# A minibinder for an EndoU domain-containing protein

The target is an EndoU domain-containing protein from an unclassified Paenibacillus.

Target sequence: MNKITFNIIKEYANGVRVGNIPNHKNKAKRSGEGQAWFPKEWTSEDIKKSGEHIANLPENRVKGDSEWMFGNYNDVRVGVINNDGQIGTITLDNSRPP

Starting binder: LSKLVTITVTDINGNERSLEVPEEDVEILYDAAEEEGAEDVFLEMLTRMVEGRPIGLDGDNTPYFLSKSRNPRVRKALKSLREVWEAAQ

Predicted complex (target, then binder):
């Protein structure tokens, strides 16, 4: 039997949670606080809107596929990467604590 | 019958929640997400599933690249996970 464990270690004031996933394909997120989750109160629509907002910021308009776009949406720093001219990944920017 | 994987979320207080899902479906979706550099979006979805939270209306909680996949195995796996979540409500 396989199992997948999500260890949530800390929650910041803006609702972002951090922790790790030992089965994560990215080694940097298997321990410590490398994995982040959107605020629990955010819906999937909020996550989608955050990505659309970030991708449409003037400073991000010059970025192409595989380039990270960053910005803030509702007090959360969000990272977006495009694939094939479309939003492919919407994630949290763990490079800076909230 | 598909082999199951147990997905466990441990919160900051040490409380655990778990959900059993077909392992093959998780592997298909995780691999597809990694191919797009979007594994964190997929793992967010899994976490929300285990927490008993809505995973989207009409698939909106689904990572964008997965919902638009032309791979029938990906599409089937996504439908399967949604059905597991719906049955657990």
């Amino acid at each position: 039997m396989n199992k997948i464990t999500f260890n949530i270690i800390k929650e910041y004031a803006n609702g972002v949670r951090v922790g790790n996933i030992p089965n994560h394909k990215n080694k940097a997120k298997r321990s410590g606080e490398g994995q982040a989750w959107f605020p629990k109160e955010w819906t999937s629509e909020d996550i989608k809107k955050s990505g659309e907002h970030i991708a449409n910021l003037p400073e991000n308009r010059v970025k192409g596929d595989s380039e990270w776009m960053f910005g803030n949406y509702n007090d959360v720093r969000v990272g977006v990467i495009n694939n094939d001219g479309q939003i492919g990944t919407i994630t949290l920017d763990n490079s800076r604590p909230p | 019958l598909s082999k199951l994987v147990t997905i466990t979320v441990t919160d900051i207080n040490g409380n655990e929640r778990s959900l059993e899902v077909p392992e093959e479906d998780v592997e298909i979706l995780y691999d597809a997400a990694e191919e797009e550099g979007a594994e964190d979006v997929f793992l967010e979805m899994l976490t929300r599933m285990v927490e008993g939270r809505p995973i989207g209306l009409d698939g909106d909680n689904t990572p964008y690249f997965l919902s638009k996949s032309r791979n029938p195995r990906v599409r089937k796996a996504l439908k399967s996970l949604r059905e597991v979540w719906e049955a657990a409500q």

All structures and binding effects described here are computed rather than measured.

## 1. Position 41

There is reason to expect that Val41 to Leu, in the binder's second helix, makes binding stronger. Valine rests against target Ile90, whereas leucine lightly touches target Phe38, Ile47, Thr89 and Ile90. The larger side chain probably spans this mostly nonpolar patch better. This candidate becomes the reference.

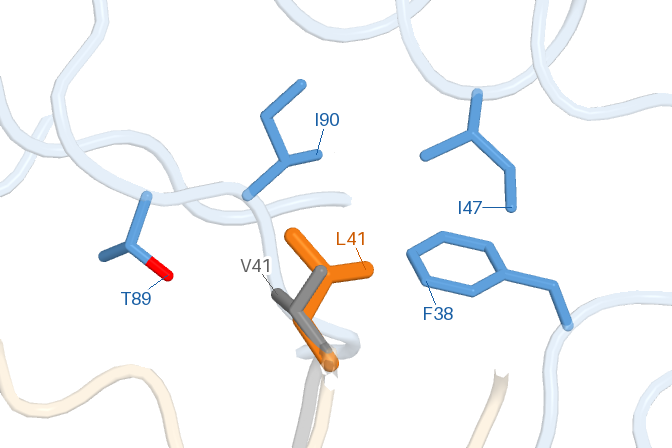
Val41 to Leu beside target Phe38, Ile47, Thr89 and Ile90, with the old side chain gray, the new one orange and target residues blue. Only one of the repeated predictions is pictured each time, with dashes for its possible hydrogen bonds; some don't hold up in repeat predictions, and the text doesn't count them.

## 2. Position 12

Engineered into the reference, Ile12 to Val is predicted to leave binding about the same. Both side chains pack from a binder loop against target Ile8, Ile9 and Lys10, so isoleucine's extra carbon seems dispensable. The reference stands.

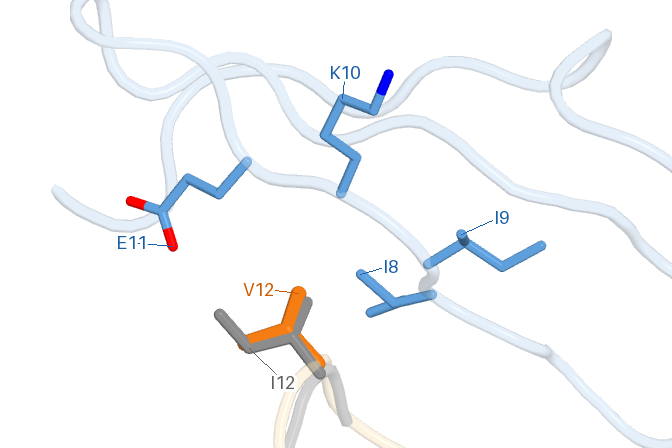
Ile12 to Val beside target Ile8, Ile9, Lys10 and Glu11.

## 3. Positions 12, 30, 40 and 53

Given Ile12 to Met, Tyr30 to Phe, Asp40 to Tyr and Arg53 to Gln, the candidate is expected to roughly equal the reference. Met12 forms a backbone hydrogen bond with target Ile8 and reaches Glu11, while Phe30 loses hold of target Lys25. Tyr40 trades polar bonds to target His24, Lys29 and Gln35 for packing on Ile90. Gln53 gives up a hydrogen bond to the backbone of target Lys40 but removes a positive charge near target Arg17. Gains and losses may cancel, and nothing is carried forward.

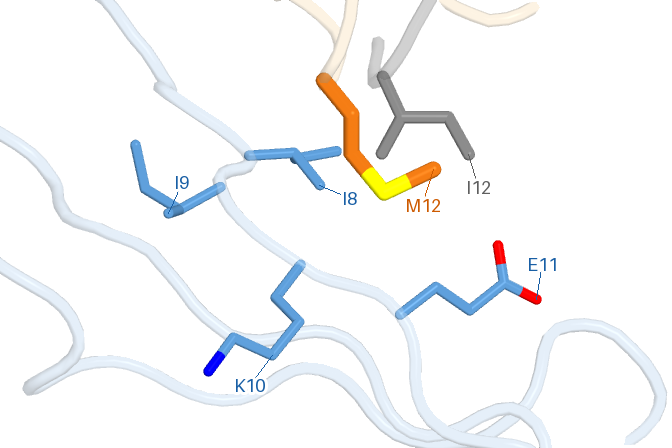
Ile12 to Met beside target Ile8, Ile9, Lys10 and Glu11.

## 4. Positions 12, 30, 47 and 61

Against the target, a candidate with Ile12 to Val, Tyr30 to Arg, Thr47 to Val and Asn61 to Asp is predicted to outperform the reference. Val47 loses threonine's hydrogen bond to target Trp37 but still packs on Phe6 and Trp37, aromatic rings that plausibly suit a nonpolar partner. Arg30 leaves target Lys25 and grazes Ile4. The backbones of Val12 and Asp61 hydrogen-bond to target Ile8 and Ser44, respectively, and binder Glu39 and Asp40 gain bonds to target His24 and Thr91.

Val12 alone makes little difference, and the others are not tested separately, so the credit belongs to the set. All four enter the new reference.

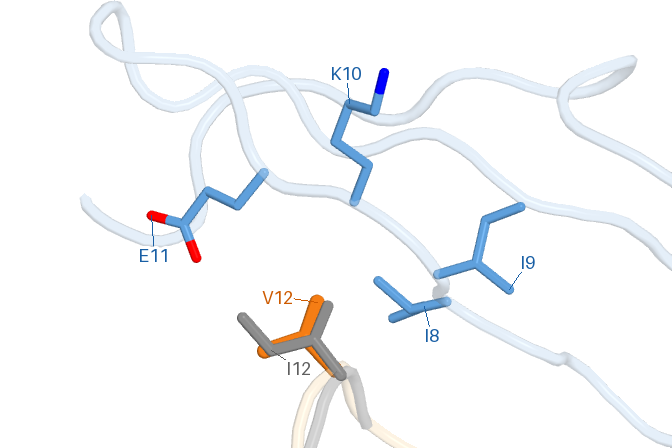
Ile12 to Val beside target Ile8, Ile9, Lys10 and Glu11.

## 5. Position 44

There is reason to expect that Glu44 to Phe weakens binding. In the second helix, glutamate packs on target Trp37 and Phe38 and hydrogen-bonds to the Phe38 backbone. Phenylalanine keeps the packing and adds target Ile47, but its ring cannot make that bond, which may be part of the cost. Glu44 stays.

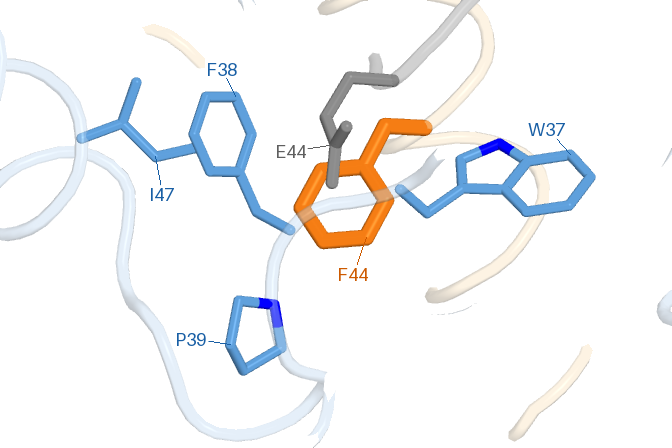
Glu44 to Phe beside target Trp37, Phe38, Pro39 and Ile47.

## 6. Position 44

Engineered into the reference, Glu44 to Asp is predicted to loosen binding greatly. Aspartate retains the charge, the packing and the bond to target Phe38, so its own contacts do not explain the drop. Elsewhere, binder Val12 and Glu39 lose their hydrogen bonds to target Ile8 and His24, as they also do with Phe44. Perhaps glutamate's length and polar tip together let the binder seat properly. It is retained.

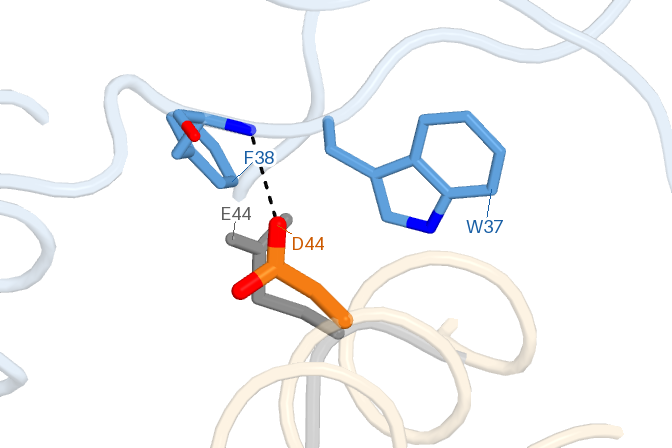
Glu44 to Asp beside target Trp37 and Phe38.

## 7. Positions 10, 23, 39 and 53

Given Thr10 to Gly, Glu23 to Trp, Glu39 to Gln and Arg53 to Phe, the candidate is expected to fall short of the reference. Gly10 keeps the binder strand's backbone bonds to target Phe6 and Ile8, although glycine generally destabilizes strands. Trp23 only brushes target Ile4, Gln39 loses the bond to target His24, and Phe53 packs on target Lys40 without bonding to its backbone. Added flexibility and lost polar contacts may both contribute. The reference is unchanged.

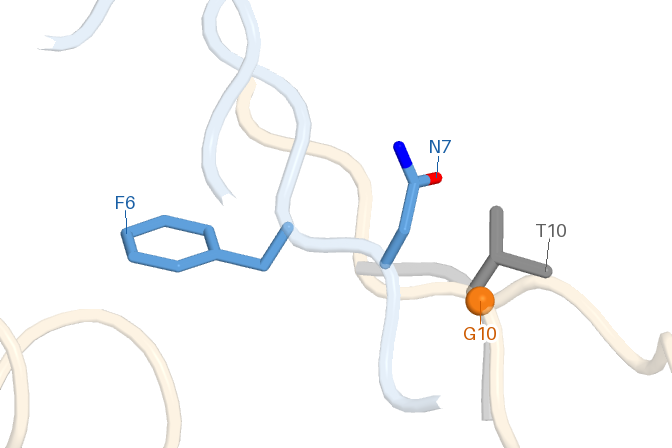
Thr10 to Gly beside target Phe6 and Asn7.

## 8. Positions 6, 41, 47 and 51

Against the target, a candidate with Thr6 to Lys, Leu41 to Ile, Val47 to Pro and Glu51 to Asp is predicted to perform far worse than the reference. Lys6 keeps the backbone bonds to target Asn2 and Ile4, Ile41 packs on target Ile90 instead of Thr89, and Asp51 preserves the salt bridge to target Arg17. Pro47 still meets target Phe6 and Trp37, but proline lacks the amide hydrogen a helix needs. Helix strain is a plausible cause, though untested alone. The set is dropped.

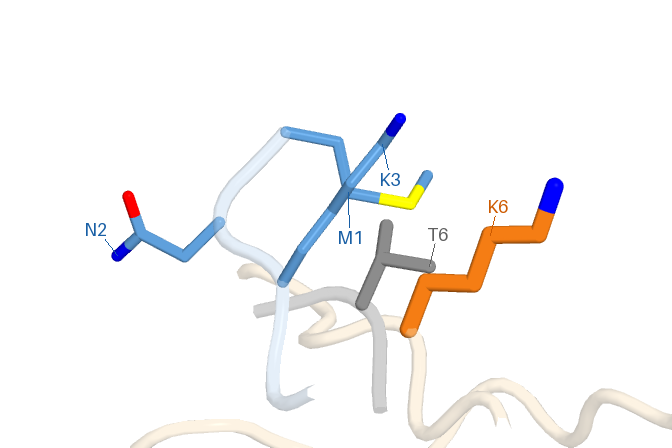
Thr6 to Lys beside target Met1, Asn2 and Lys3.

## 9. Positions 4, 9, 11 and 51

There is reason to expect that Leu4 to Phe, Val9 to Asn, Asp11 to Asn and Glu51 to Ala together weaken binding. Positions 4 and 11 remain marginal contacts. Asn9 puts a polar amide against target Phe6 and loses valine's packing on Ile8. Ala51 gives up the salt bridge to target Arg17, although binder Glu44 picks one up. Either loss could matter, and the reference holds.

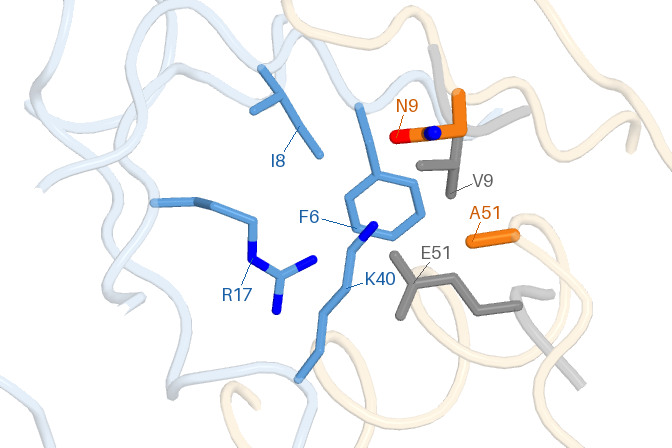
Val9 to Asn and Glu51 to Ala with target Phe6, Ile8, Arg17 and Lys40.

## 10. Positions 6, 53, 55 and 64

Engineered into the reference, Thr6 to Trp, Arg53 to Trp, Ile55 to Tyr and Tyr64 to Val are predicted to loosen binding sharply. The new rings find partners on the target: Trp6 packs on Lys3, Trp53 on Lys40, and Tyr55 on Ser44 and Ile47. However, the bond to the target's Lys40 backbone disappears, and Val64 loses tyrosine's packing on target Lys48, Ile87 and Ile90. The added bulk apparently fails to compensate. None is kept.

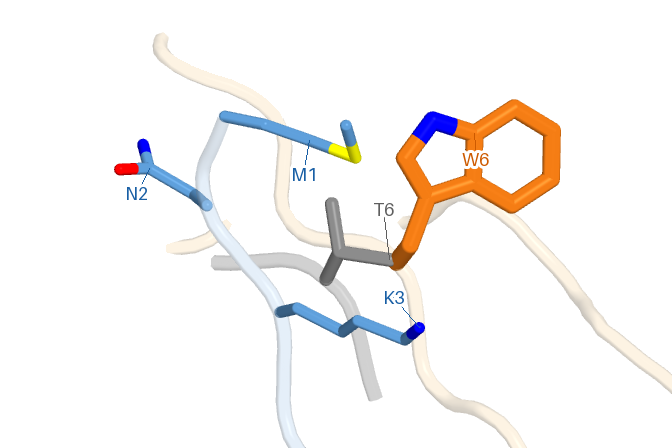
Thr6 to Trp beside target Met1, Asn2 and Lys3.

## 11. Positions 12, 23, 44 and 55

Given Val12 to Ala, Glu23 to Pro, Glu44 to Arg and Ile55 to Tyr, the candidate is expected to fall far short of the reference. Ala12 keeps its backbone bond but sheds its packing on target Ile8, Ile9 and Lys10. Neither Pro23, in the first helix, nor Tyr55 holds a steady contact. Arg44 bonds to the backbones of target Phe38, Pro39 and Trp42, yet reverses the charge at a sensitive position. Extra hydrogen bonds do not rescue this candidate, which is set aside.

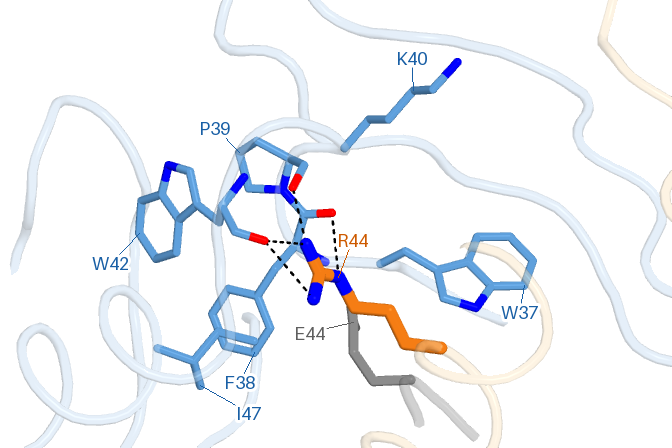
Glu44 to Arg beside target Trp37, Phe38, Pro39, Lys40, Trp42 and Ile47.

## 12. Positions 4, 44, 51 and 53

Against the target, a candidate with Leu4 to Ile, Glu44 to Asp, Glu51 to Asp and Arg53 to Ile is predicted to fare much worse than the reference. Ile4 stays peripheral, Asp51 still pairs with target Arg17, and Ile53 replaces the bond to target Lys40 with packing. Asp44 bonds to target Phe38 but no longer packs on it. Since Asp44 alone carries a large predicted penalty, it may suffice to explain this one. The reference remains.

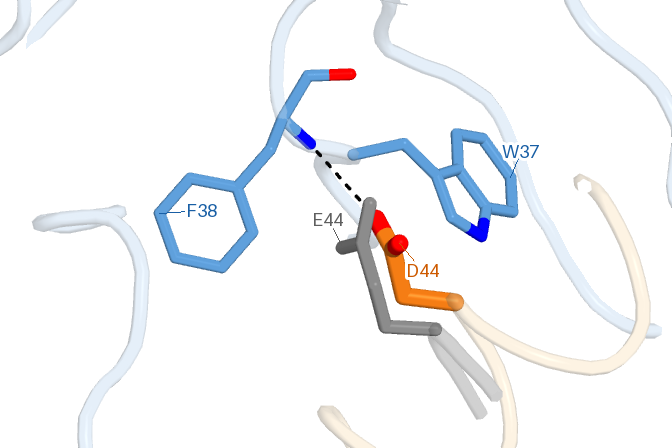
Glu44 to Asp beside target Trp37 and Phe38.

## 13. Positions 38, 47, 48 and 51

There is reason to expect that Ala38 to Phe, Val47 to Lys, Arg48 to Tyr and Glu51 to Lys make binding much weaker. Binder Phe38 finds no lasting partner, and Lys47 keeps target Trp37 but loses Phe6. Tyr48 forfeits arginine's bonds to the backbones of target Pro39 and Trp42, while Lys51 cannot form the salt bridge to target Arg17. The binder shifts on the target, probably because so much of its second helix changes at once. These substitutions are discarded.

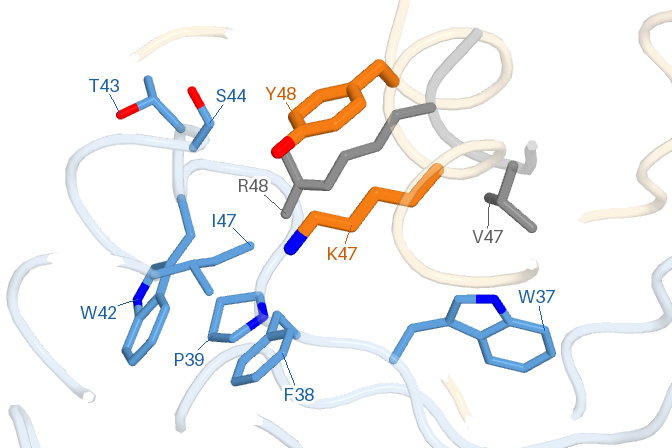
Val47 to Lys and Arg48 to Tyr with target Trp37, Phe38, Pro39, Trp42, Ser44 and Ile47.

## 14. Positions 27, 37, 43 and 47

Engineered into the reference, Glu27 to Trp, Gly37 to Ser, Leu43 to Asp and Val47 to Trp are predicted to loosen binding. Position 27 has no steady contact before or after. Ser37 gains a backbone bond to target Thr89, and Trp47 extends its packing to target Arg17. Asp43 loses target Ile21 and places a charge against Phe6, where shedding water is likely to be costly. The reference is kept.

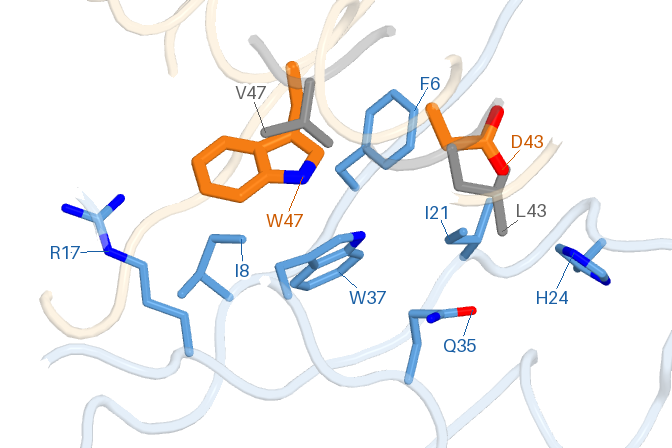
Val47 to Trp and Leu43 to Asp with target Phe6, Ile8, Arg17, Ile21, His24 and Trp37.

## 15. Positions 36, 38, 41 and 65

Given Glu36 to His, Ala38 to Ser, Leu41 to Ile and Phe65 to Ile, the candidate is expected to roughly match the reference. His36 hydrogen-bonds to target Asn83, Ser38 grazes target Trp68 and Thr89, and Ile65 packs on target Gly88. Ile41 lightly touches much of leucine's patch. Lost contacts with target Lys25 and Ile21 may offset the additions. The candidate is not adopted.

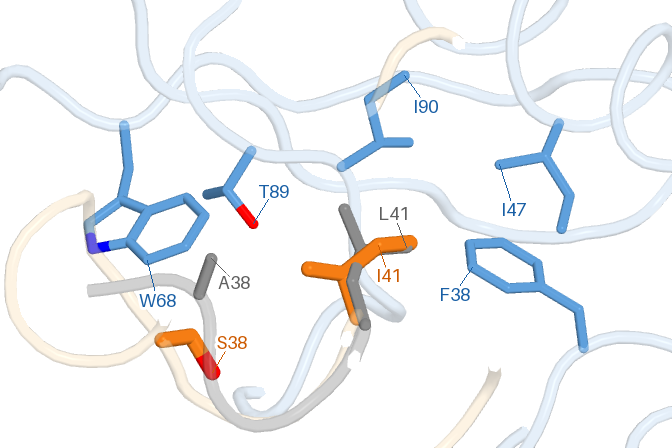
Leu41 to Ile and Ala38 to Ser with target Phe38, Ile47, Trp68, Thr89 and Ile90.

## 16. Position 5

Against the target, the Val5 to Asn candidate is predicted to perform worse than the reference. Valine packs from the binder's strand onto target Asn2, Lys3 and Ile4, whereas asparagine keeps only Asn2. Being polar and less suited to strands, it probably supports this end of the pairing less well. Val5 stays.

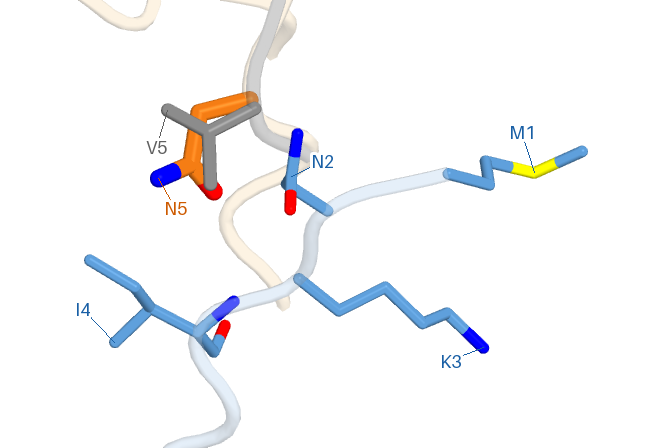
Val5 to Asn beside target Met1, Asn2, Lys3 and Ile4.

## 17. Positions 26, 44, 46 and 64

There is reason to expect that Val26 to His, Glu44 to Ala, Leu46 to Tyr and Tyr64 to Phe weaken binding greatly. His26 remains marginal, and Tyr46 adds target Ile4 to its packing on Phe6. Ala44 loses target Phe38 and only grazes Trp37, while Phe64 loses tyrosine's contacts with target Lys48, Ile87 and Ile90. These losses probably outweigh the new packing, though their shares are unknown. The reference stands.

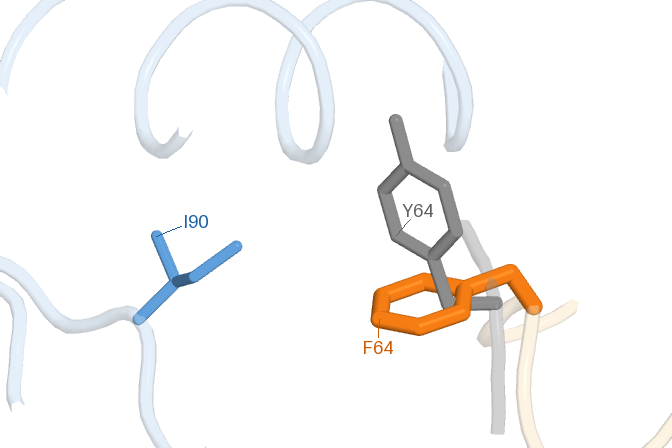
Tyr64 to Phe near target Ile90, with the old binder laid onto the new pose.

## The resulting design

The best design overall is candidate 4, which carries Ile12 to Val, Tyr30 to Arg, Val41 to Leu, Thr47 to Val and Asn61 to Asp. It is predicted to bind far better than the starting binder, through a confidently modelled interface.

Final binder: LSKLVTITVTDVNGNERSLEVPEEDVEILRDAAEEEGAEDLFLEMLVRMVEGRPIGLDGDDTPYFLSKSRNPRVRKALKSLREVWEAAQ

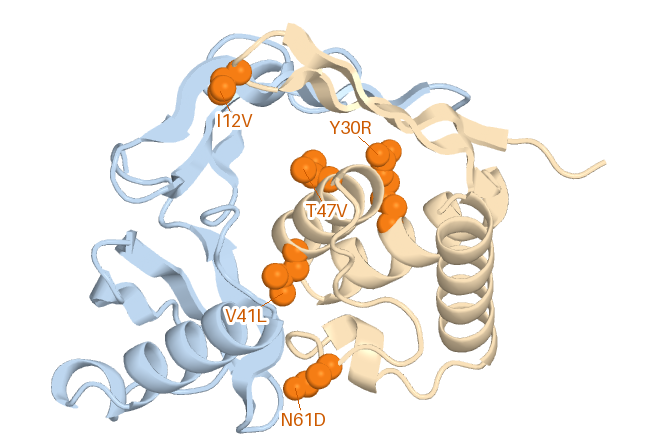
The final complex, with the target pale blue, the binder pale orange and side chains that differ from the start as orange spheres.

## What the predictions favor

The predictions favor a binder strand that pairs with the target's backbone from Asn2 to Ile8, using positions 6, 8, 10 and 12. Its packing side chains should be nonpolar: valine at 5 and probably 9, and valine or isoleucine at 12.

On the second helix, leucine is favored over valine at 41, and isoleucine is tolerated in one combination. Leu43, Leu46 and Val47 cover target Phe6, with Val47 also meeting Trp37. The clearest requirement is glutamate at 44, against target Trp37 and Phe38, where even aspartate is predicted to bind far worse.

Around this core, the favored design bonds Arg48 to the backbones of target Pro39 and Trp42, pairs Glu51 with target Arg17, and lays Tyr64 on target Lys48, Ile87 and Ile90. Support for these is less direct, since they change only alongside other positions.

The predictions argue against replacing Glu44 or putting asparagine at 5. More tentatively, they argue against proline in the helices, glycine in the strand, charges at 43 or 47, and large aromatic rings added at the expense of existing contacts.